User: The target is a DUF1330 domain-containing protein from Alphaproteobacteria.

Target sequence: MNMNIITSSFASAAFAFCLMIANPVMAEEEPTPTYLLANLSVTDFDAYSRDYANLLGPLLTKAGAEILVVSPNVKTLEGDYAPNLTIVVKFPSASAADAYFGSSEYGALRPARQANTVGAASTLVLAPQFVYPAE

Starting minibinder: SEEERRRREQRRKSRIEKRAVKRLEKELEALDEEASDEEAEELLEEVFQEFLEESAGNPAMDPEERRRFRRMLRAVVKYYRRKRRERRAARAQ

In silico complex, binder last:
Amino acid sequence: MNMNIITSSFASAAFAFCLMIANPVMAEEEPTPTYLLANLSVTDFDAYSRDYANLLGPLLTKAGAEILVVSPNVKTLEGDYAPNLTIVVKFPSASAADAYFGSSEYGALRPARQANTVGAASTLVLAPQFVYPAE
Amino acid sequence: SEEERRRREQRRKSRIEKRAVKRLEKELEALDEEASDEEAEELLEEVFQEFLEESAGNPAMDPEERRRFRRMLRAVVKYYRRKRRERRAARAQ
């Protein structure tokens, strides 16, 4: 039986913590992630993908966004539900999401989304991440 | 080719669906402000019946997709009714 021996370097990080006066500087809480929750009623998946969705990648990357769900396989558990595409995108903050949706690059693509979906039967909303109360 | 035929059927499906939604929205906007909910439902049924006739025989359009499309049209009607109520409320103030 082969034994692999992993040797770790000892970094002498013996810190003498002399915290005589800690300046509680700017321990601002991390921005709360903000999620796009979109439920779209798509009438032309090919055009939607070609003219809109496939062009979003660079803009999402610039925004620091993470795609969590893109699903045409919507399973309705309850209700009279029309949308056939569900999307969840995580933005690192509300301001990142606002900058993305307010950008001229996104605005140039929005008409293609609108032309290939039924707006009256679709929703796009932003919601902040739930944060449990400390305690 | 088979793939080319499928793409053609999907494009036709998309055009018929877009046309149906556009017609319904236009006719809902043209309804008399005093029009009843029943009149809006009759428009839905008329548009959906035309859609069924135009999509007949298209294999891209199975029964579940037809039912989902009807639900999309109904959502349009509900949205129009809500917007109409909001306009009336704004004028009453």

Where does the binder sit?

Expert: Mostly against target loops. On binder helix 1, Ser14, Lys18 and Val21 cover target Thr43, Asp44, Asn116 and Val118. On helix 3, Arg68 and Arg71 meet the target's Asp80–Asn84 stretch, while Met72, Ala75, Val76 and Tyr79 cover target Ser41, Asn84, Ala120 and Ala121. All structures here are computer models, and the binding effects are predicted from them, not measured.

User: What do the binder substitutions p.Ser14Tyr and p.Met72Ser do?

Expert: Predicted affinity falls sharply, and no reliable complex emerges. Ser14 hydrogen-bonds to the target's Thr43 backbone, and Met72 rests against target Ser41 and Asn84. Tyrosine may crowd the first spot, or serine underfill the second. The start remains the incumbent, the best design so far, on which each round builds.

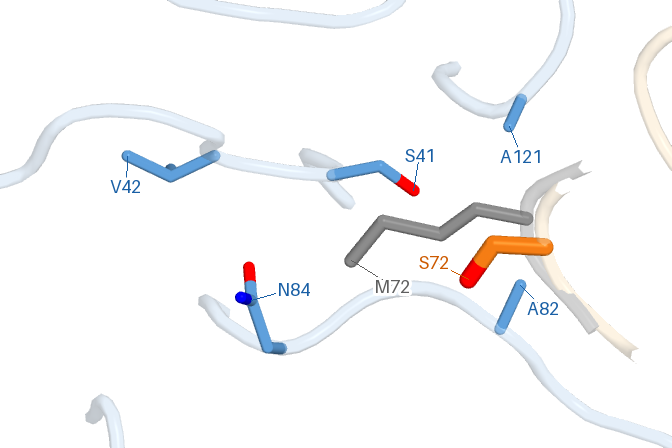
Binder p.Met72Ser overlaid on the earlier pose, old side chain gray and new orange, with target Ser41 and Asn84 in blue. Throughout, dashed lines are the polar contacts of just the one model drawn; some don't hold up in repeat predictions, and the text doesn't count them.

User: What about p.Ser14Lys, p.Arg68Ile and p.Arg71His?

Expert: They are predicted to impair binding severely, leaving the binder's placement uncertain. The incumbent's arginines hydrogen-bond to the target backbone at Pro83 and Tyr81, and Arg71 forms a salt bridge with target Asp80. The shorter replacements probably cannot keep these links.

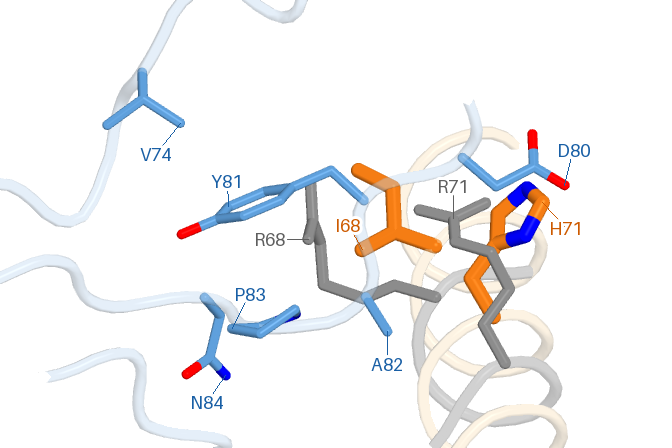
Binder p.Arg71His and p.Arg68Ile beside target Asp80, Tyr81 and Pro83.

User: And p.Ser14His with p.Arg71Asn?

Expert: Predicted affinity falls steeply, with no dependable pose. Asparagine lacks arginine's charge and reach toward target Asp80, though histidine could also fit poorly beside target Asp44.

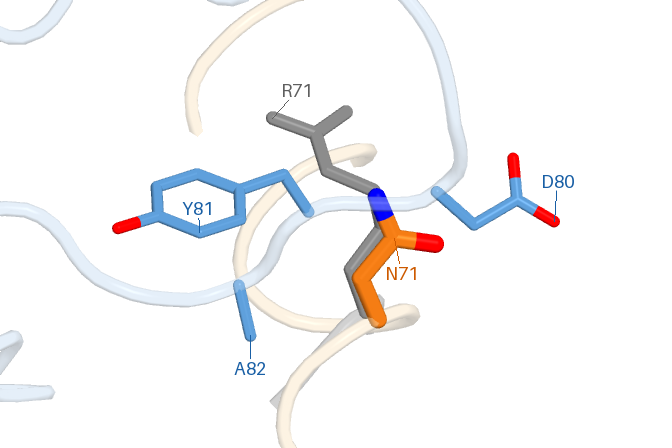
Binder p.Arg71Asn with target Asp80, Tyr81 and Ala82.

User: How do p.Arg68Glu, p.Met72Thr and p.Lys78Pro fare?

Expert: This round is predicted to impair binding greatly. Without a trustworthy complex, the reasons are guesses: glutamate cannot donate Arg68's hydrogen bond to target Pro83, threonine may fall short of target Ser41, and proline may distort helix 3 near target Asp80.

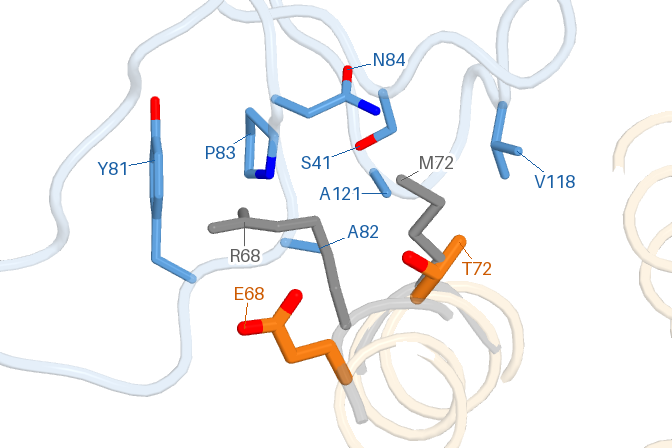
Binder p.Met72Thr and p.Arg68Glu near target Ser41, Pro83 and Asn84.

User: What happens with p.Glu17Leu, p.Arg71Gln and p.Ala75Pro?

Expert: Predicted affinity falls. Leu17 settles against target Thr43 and Pro75 still meets target Ala121, but Gln71 keeps only target Ala82, losing the salt bridge and backbone hydrogen bond. Binder Arg68 and Met72 leave target Asn84, although Met72 gains target Val118. Lost polar links or proline strain could be responsible.

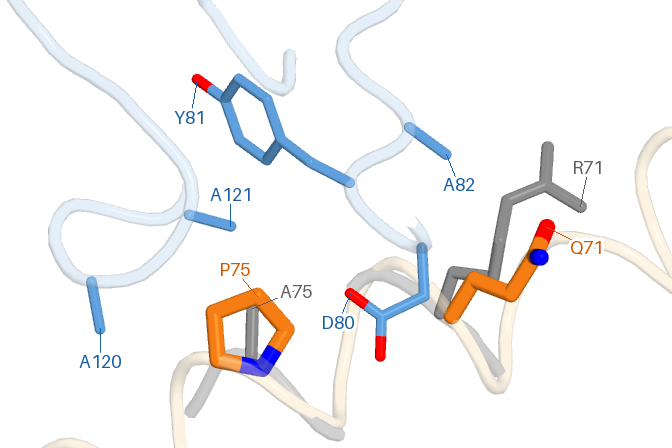
Binder p.Arg71Gln and p.Ala75Pro with target Asp80, Ala82 and Ala121.

User: And p.Val21Leu, p.Arg71Phe and p.Lys78Asn?

Expert: These are predicted to impair binding, and the binder docks differently. Phe71 trades the target's Asp80 loop for a hydrophobic patch including target Phe45, Tyr48 and Leu85. Asn78 hydrogen-bonds to target Asn54, while Leu21 loses target Val118. The new contacts apparently do not repay the losses.

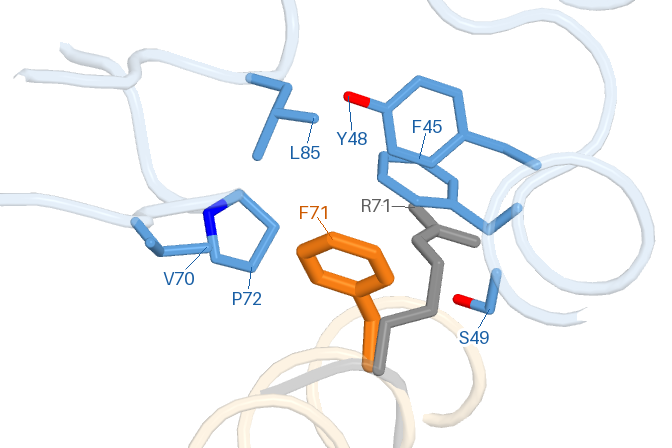
Binder p.Arg71Phe, the old binder overlaid on the new pose, with target Phe45, Tyr48 and Leu85.

User: What of p.Glu17Asp with p.Lys18Ile?

Expert: Predicted affinity falls a long way, and the pose is unresolved. Glu17 only grazes the target, whereas Lys18 pairs with target Asp44 and hydrogen-bonds to target Asn116. Isoleucine can do neither, making it the likelier cause.

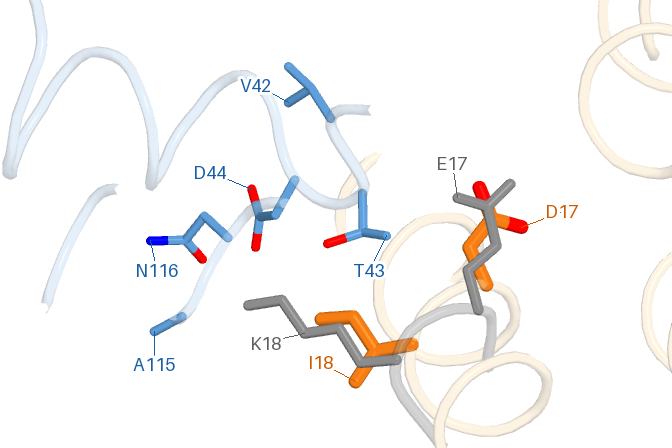
Binder p.Lys18Ile and p.Glu17Asp near target Thr43, Asp44 and Asn116.

User: How about p.Lys26Glu, p.Arg68Gln and p.Met72Ile?

Expert: Together they are predicted to impair binding heavily, with no convincing placement. Lys26 has no lasting target contact, so suspicion falls on the two substitutions beside target Pro83, Asn84 and Ser41, which this round cannot separate.

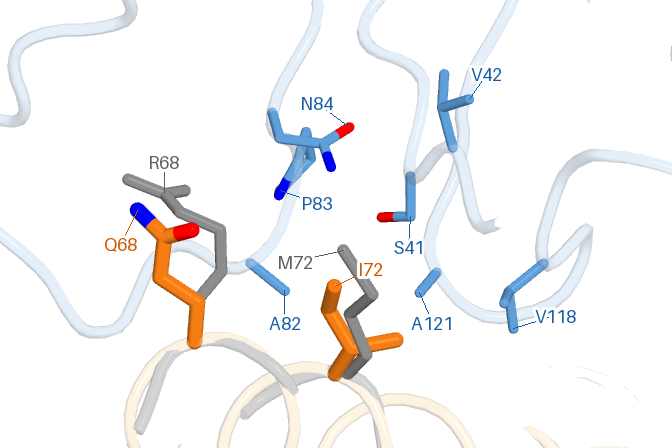
Binder p.Met72Ile and p.Arg68Gln overlaid on the earlier pose, with target Ser41, Pro83 and Asn84.

User: And p.Val21Arg, p.Arg68Pro and p.Val76Tyr?

Expert: Predicted affinity falls drastically, again without a reliable complex. The valines lie against target Val118 and Ala120, small nonpolar residues that may not accommodate these bulky replacements. Proline also removes the side chain that bonds to target Pro83.

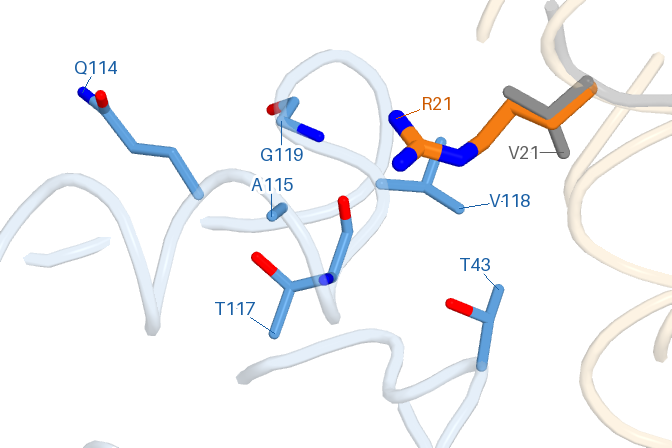
Binder p.Val21Arg overlaid on the earlier pose, near target Ala115 and Val118.

User: What do p.Phe48Trp, p.Met72Ile and p.Lys78Arg do?

Expert: Predicted affinity rises, and this becomes the incumbent. Ile72 keeps target Ser41 and exchanges target Asn84 for Ala82 and Val118, nonpolar partners suited to its side chain. Arg78 forms a salt bridge with target Asp80, which lysine only brushes. Trp48 makes no stable target contact. Either interface change could contribute.

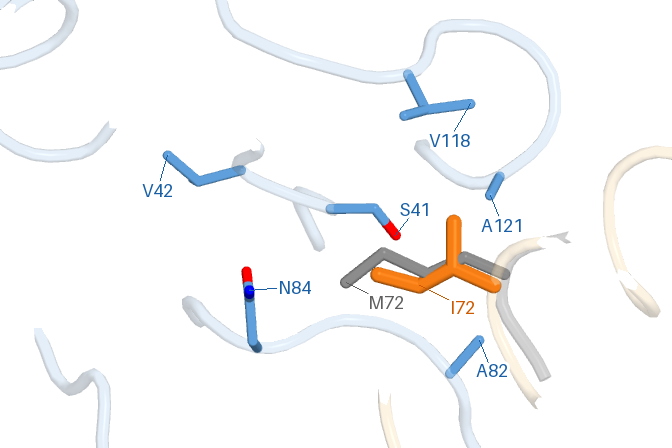
Binder p.Met72Ile among target Ser41, Ala82, Asn84 and Val118.

User: From there, what about p.Arg7Met, p.Val76Leu and p.Tyr79Arg?

Expert: They are predicted to impair binding severely. Position 7 stays off the interface and Arg79 retains target Ala120, but Leu76 shifts from there to target Val118. Ile72 loses target Ala82 and Arg78 loses its salt bridge, suggesting that helix 3 sits less snugly.

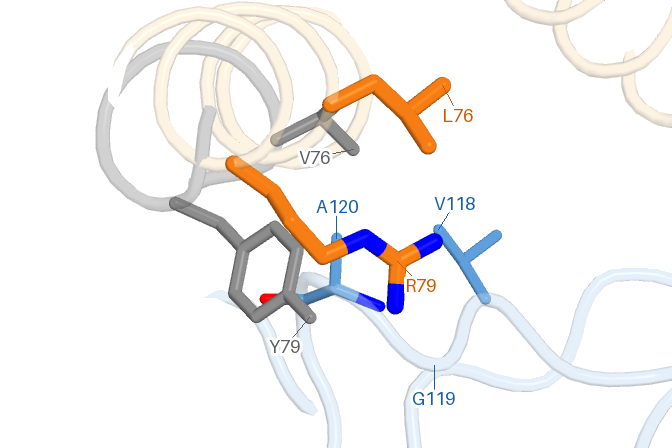
Binder p.Val76Leu and p.Tyr79Arg with target Val118 and Ala120.

User: And p.Glu17Asn, p.Tyr79His and p.Tyr80Phe?

Expert: Predicted affinity is about level, so the incumbent stays. Asn17 and His79 preserve the contacts with target Thr43 and Ala120, and Phe80 gives up only a glancing touch. These positions seem to allow some variety.

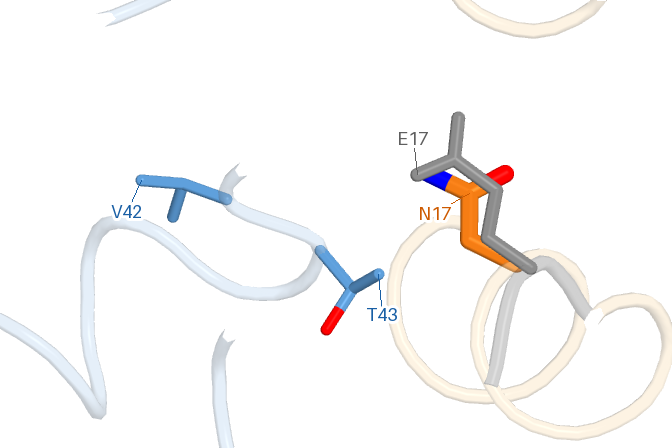
Binder p.Glu17Asn beside target Val42 and Thr43.

User: What about p.Glu25Ile with p.Ile72Leu?

Expert: Predicted affinity falls sharply. Leu72 holds target Ser41 and Val118 but misses Ala82. Position 25 loses its faint contacts, and binder Glu17 leaves target Thr43. Leucine's different branching may fit less well, though its effect is not isolated.

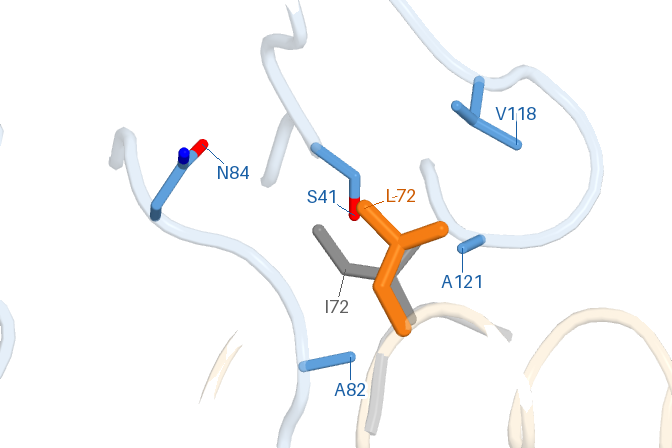
Binder p.Ile72Leu with target Ser41, Ala82 and Val118.

User: And p.Lys18Arg, p.Glu25Asp and p.Arg71Leu?

Expert: This set is predicted to impair binding greatly, and its pose is uncertain. Leucine cannot make Arg71's hydrogen bond to target Tyr81. Arg18 keeps its charge but may fit differently between target Asp44 and Asn116, while position 25 is peripheral.

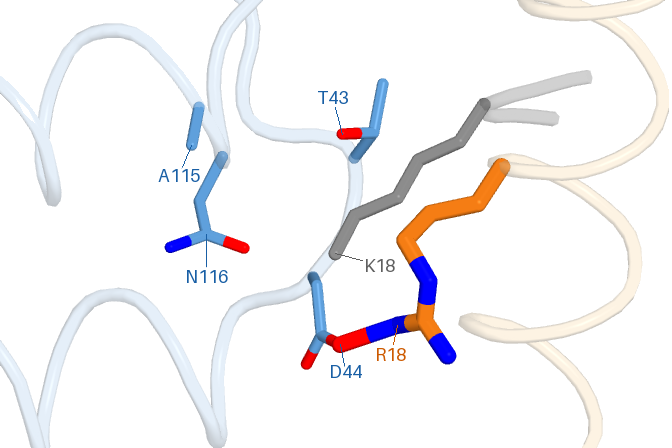
Binder p.Lys18Arg near target Asp44 and Asn116.

User: How do p.Gln10Arg and p.Ser14Ala fare?

Expert: The pair is predicted to improve binding and is carried forward. Unlike the glutamine, Arg10 reaches target Asp46, forming a salt bridge. Ala14 stays against target Asp44 but gives up the hydrogen bond to target Thr43. The new charge pair, perhaps with alanine's preference for helices, may outweigh that loss.

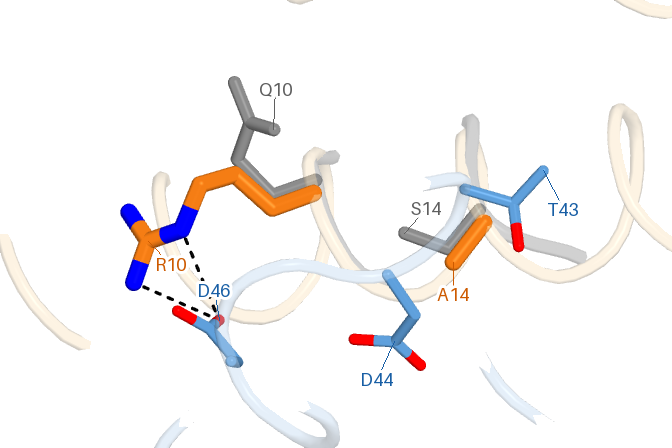
Binder p.Ser14Ala and p.Gln10Arg with target Thr43, Asp44 and Asp46.

User: What of p.Ser1Gln, p.Glu39Ala and p.Ile72Met?

Expert: Predicted affinity hardly moves, and the incumbent stands. Positions 1 and 39 do not engage the target. Met72 keeps target Ser41 and Ala82 while swapping Val118 for Asn84. Methionine seems adequate here, which cautions against crediting isoleucine alone for the earlier gain.

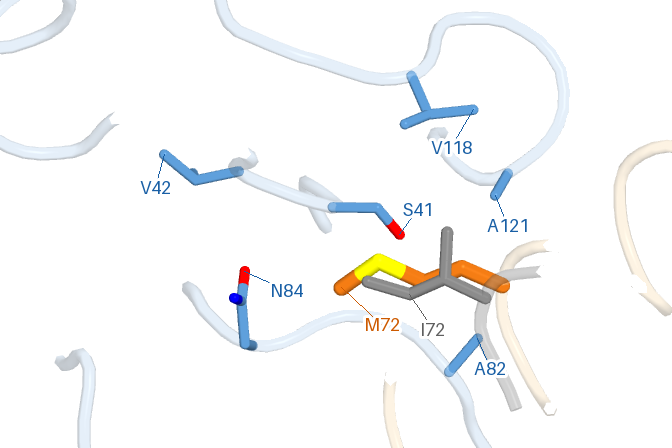
Binder p.Ile72Met among target Ser41, Ala82, Asn84 and Val118.

User: And p.Glu17Lys, p.Lys26Glu and p.Asp62Ser?

Expert: Predicted affinity rises, giving a new incumbent. Lys17 meets target Thr43 as glutamate does, and the other two positions have no lasting target contact. The hydrogen bond to target Tyr81 passes from binder Arg71 to Arg68. These contacts do not clearly explain the gain, although a positive charge may suit the acidic surroundings of target Asp44.

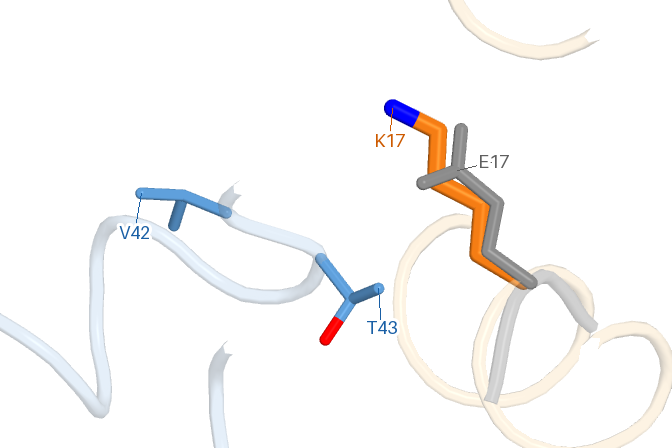
Binder p.Glu17Lys beside target Val42 and Thr43.

User: Which design is best overall?

Expert: This incumbent, with a confidently modelled interface and predicted affinity far above the start. It carries p.Gln10Arg, p.Ser14Ala, p.Glu17Lys, p.Lys26Glu, p.Phe48Trp, p.Asp62Ser, p.Met72Ile and p.Lys78Arg.

Its sequence: SEEERRRRERRRKARIKKRAVKRLEEELEALDEEASDEEAEELLEEVWQEFLEESAGNPAMSPEERRRFRRILRAVVRYYRRKRRERRAARAQ

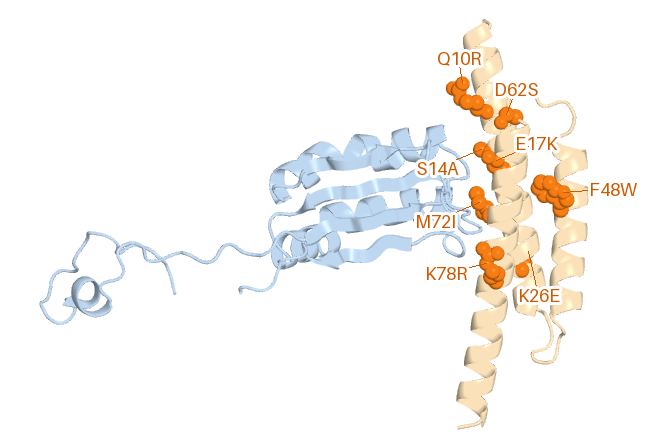
The whole final complex, target pale blue and binder pale orange, with side chains that differ from the start as orange spheres.

User: What does this target want from a binder?

Expert: The predictions favor positive side chains facing its aspartates: binder Arg10 at target Asp46, Lys18 at target Asp44, and Arg71 and Arg78 at target Asp80. They also favor Arg68, which hydrogen-bonds to the target backbone from Tyr81 to Pro83.

Alongside these, they favor a close fit: a small residue at binder position 14, isoleucine or methionine at 72 reaching target Ala82, and compact Val21, Ala75 and Val76 against target Val118, Ala121 and Ala120. A tyrosine or histidine ring serves at binder position 79.

They disfavor replacing binder Lys18, Arg68 or Arg71, enlarging positions 14, 21 or 76, and putting proline in helix 3. Because every round combines substitutions, each of these preferences remains an inference.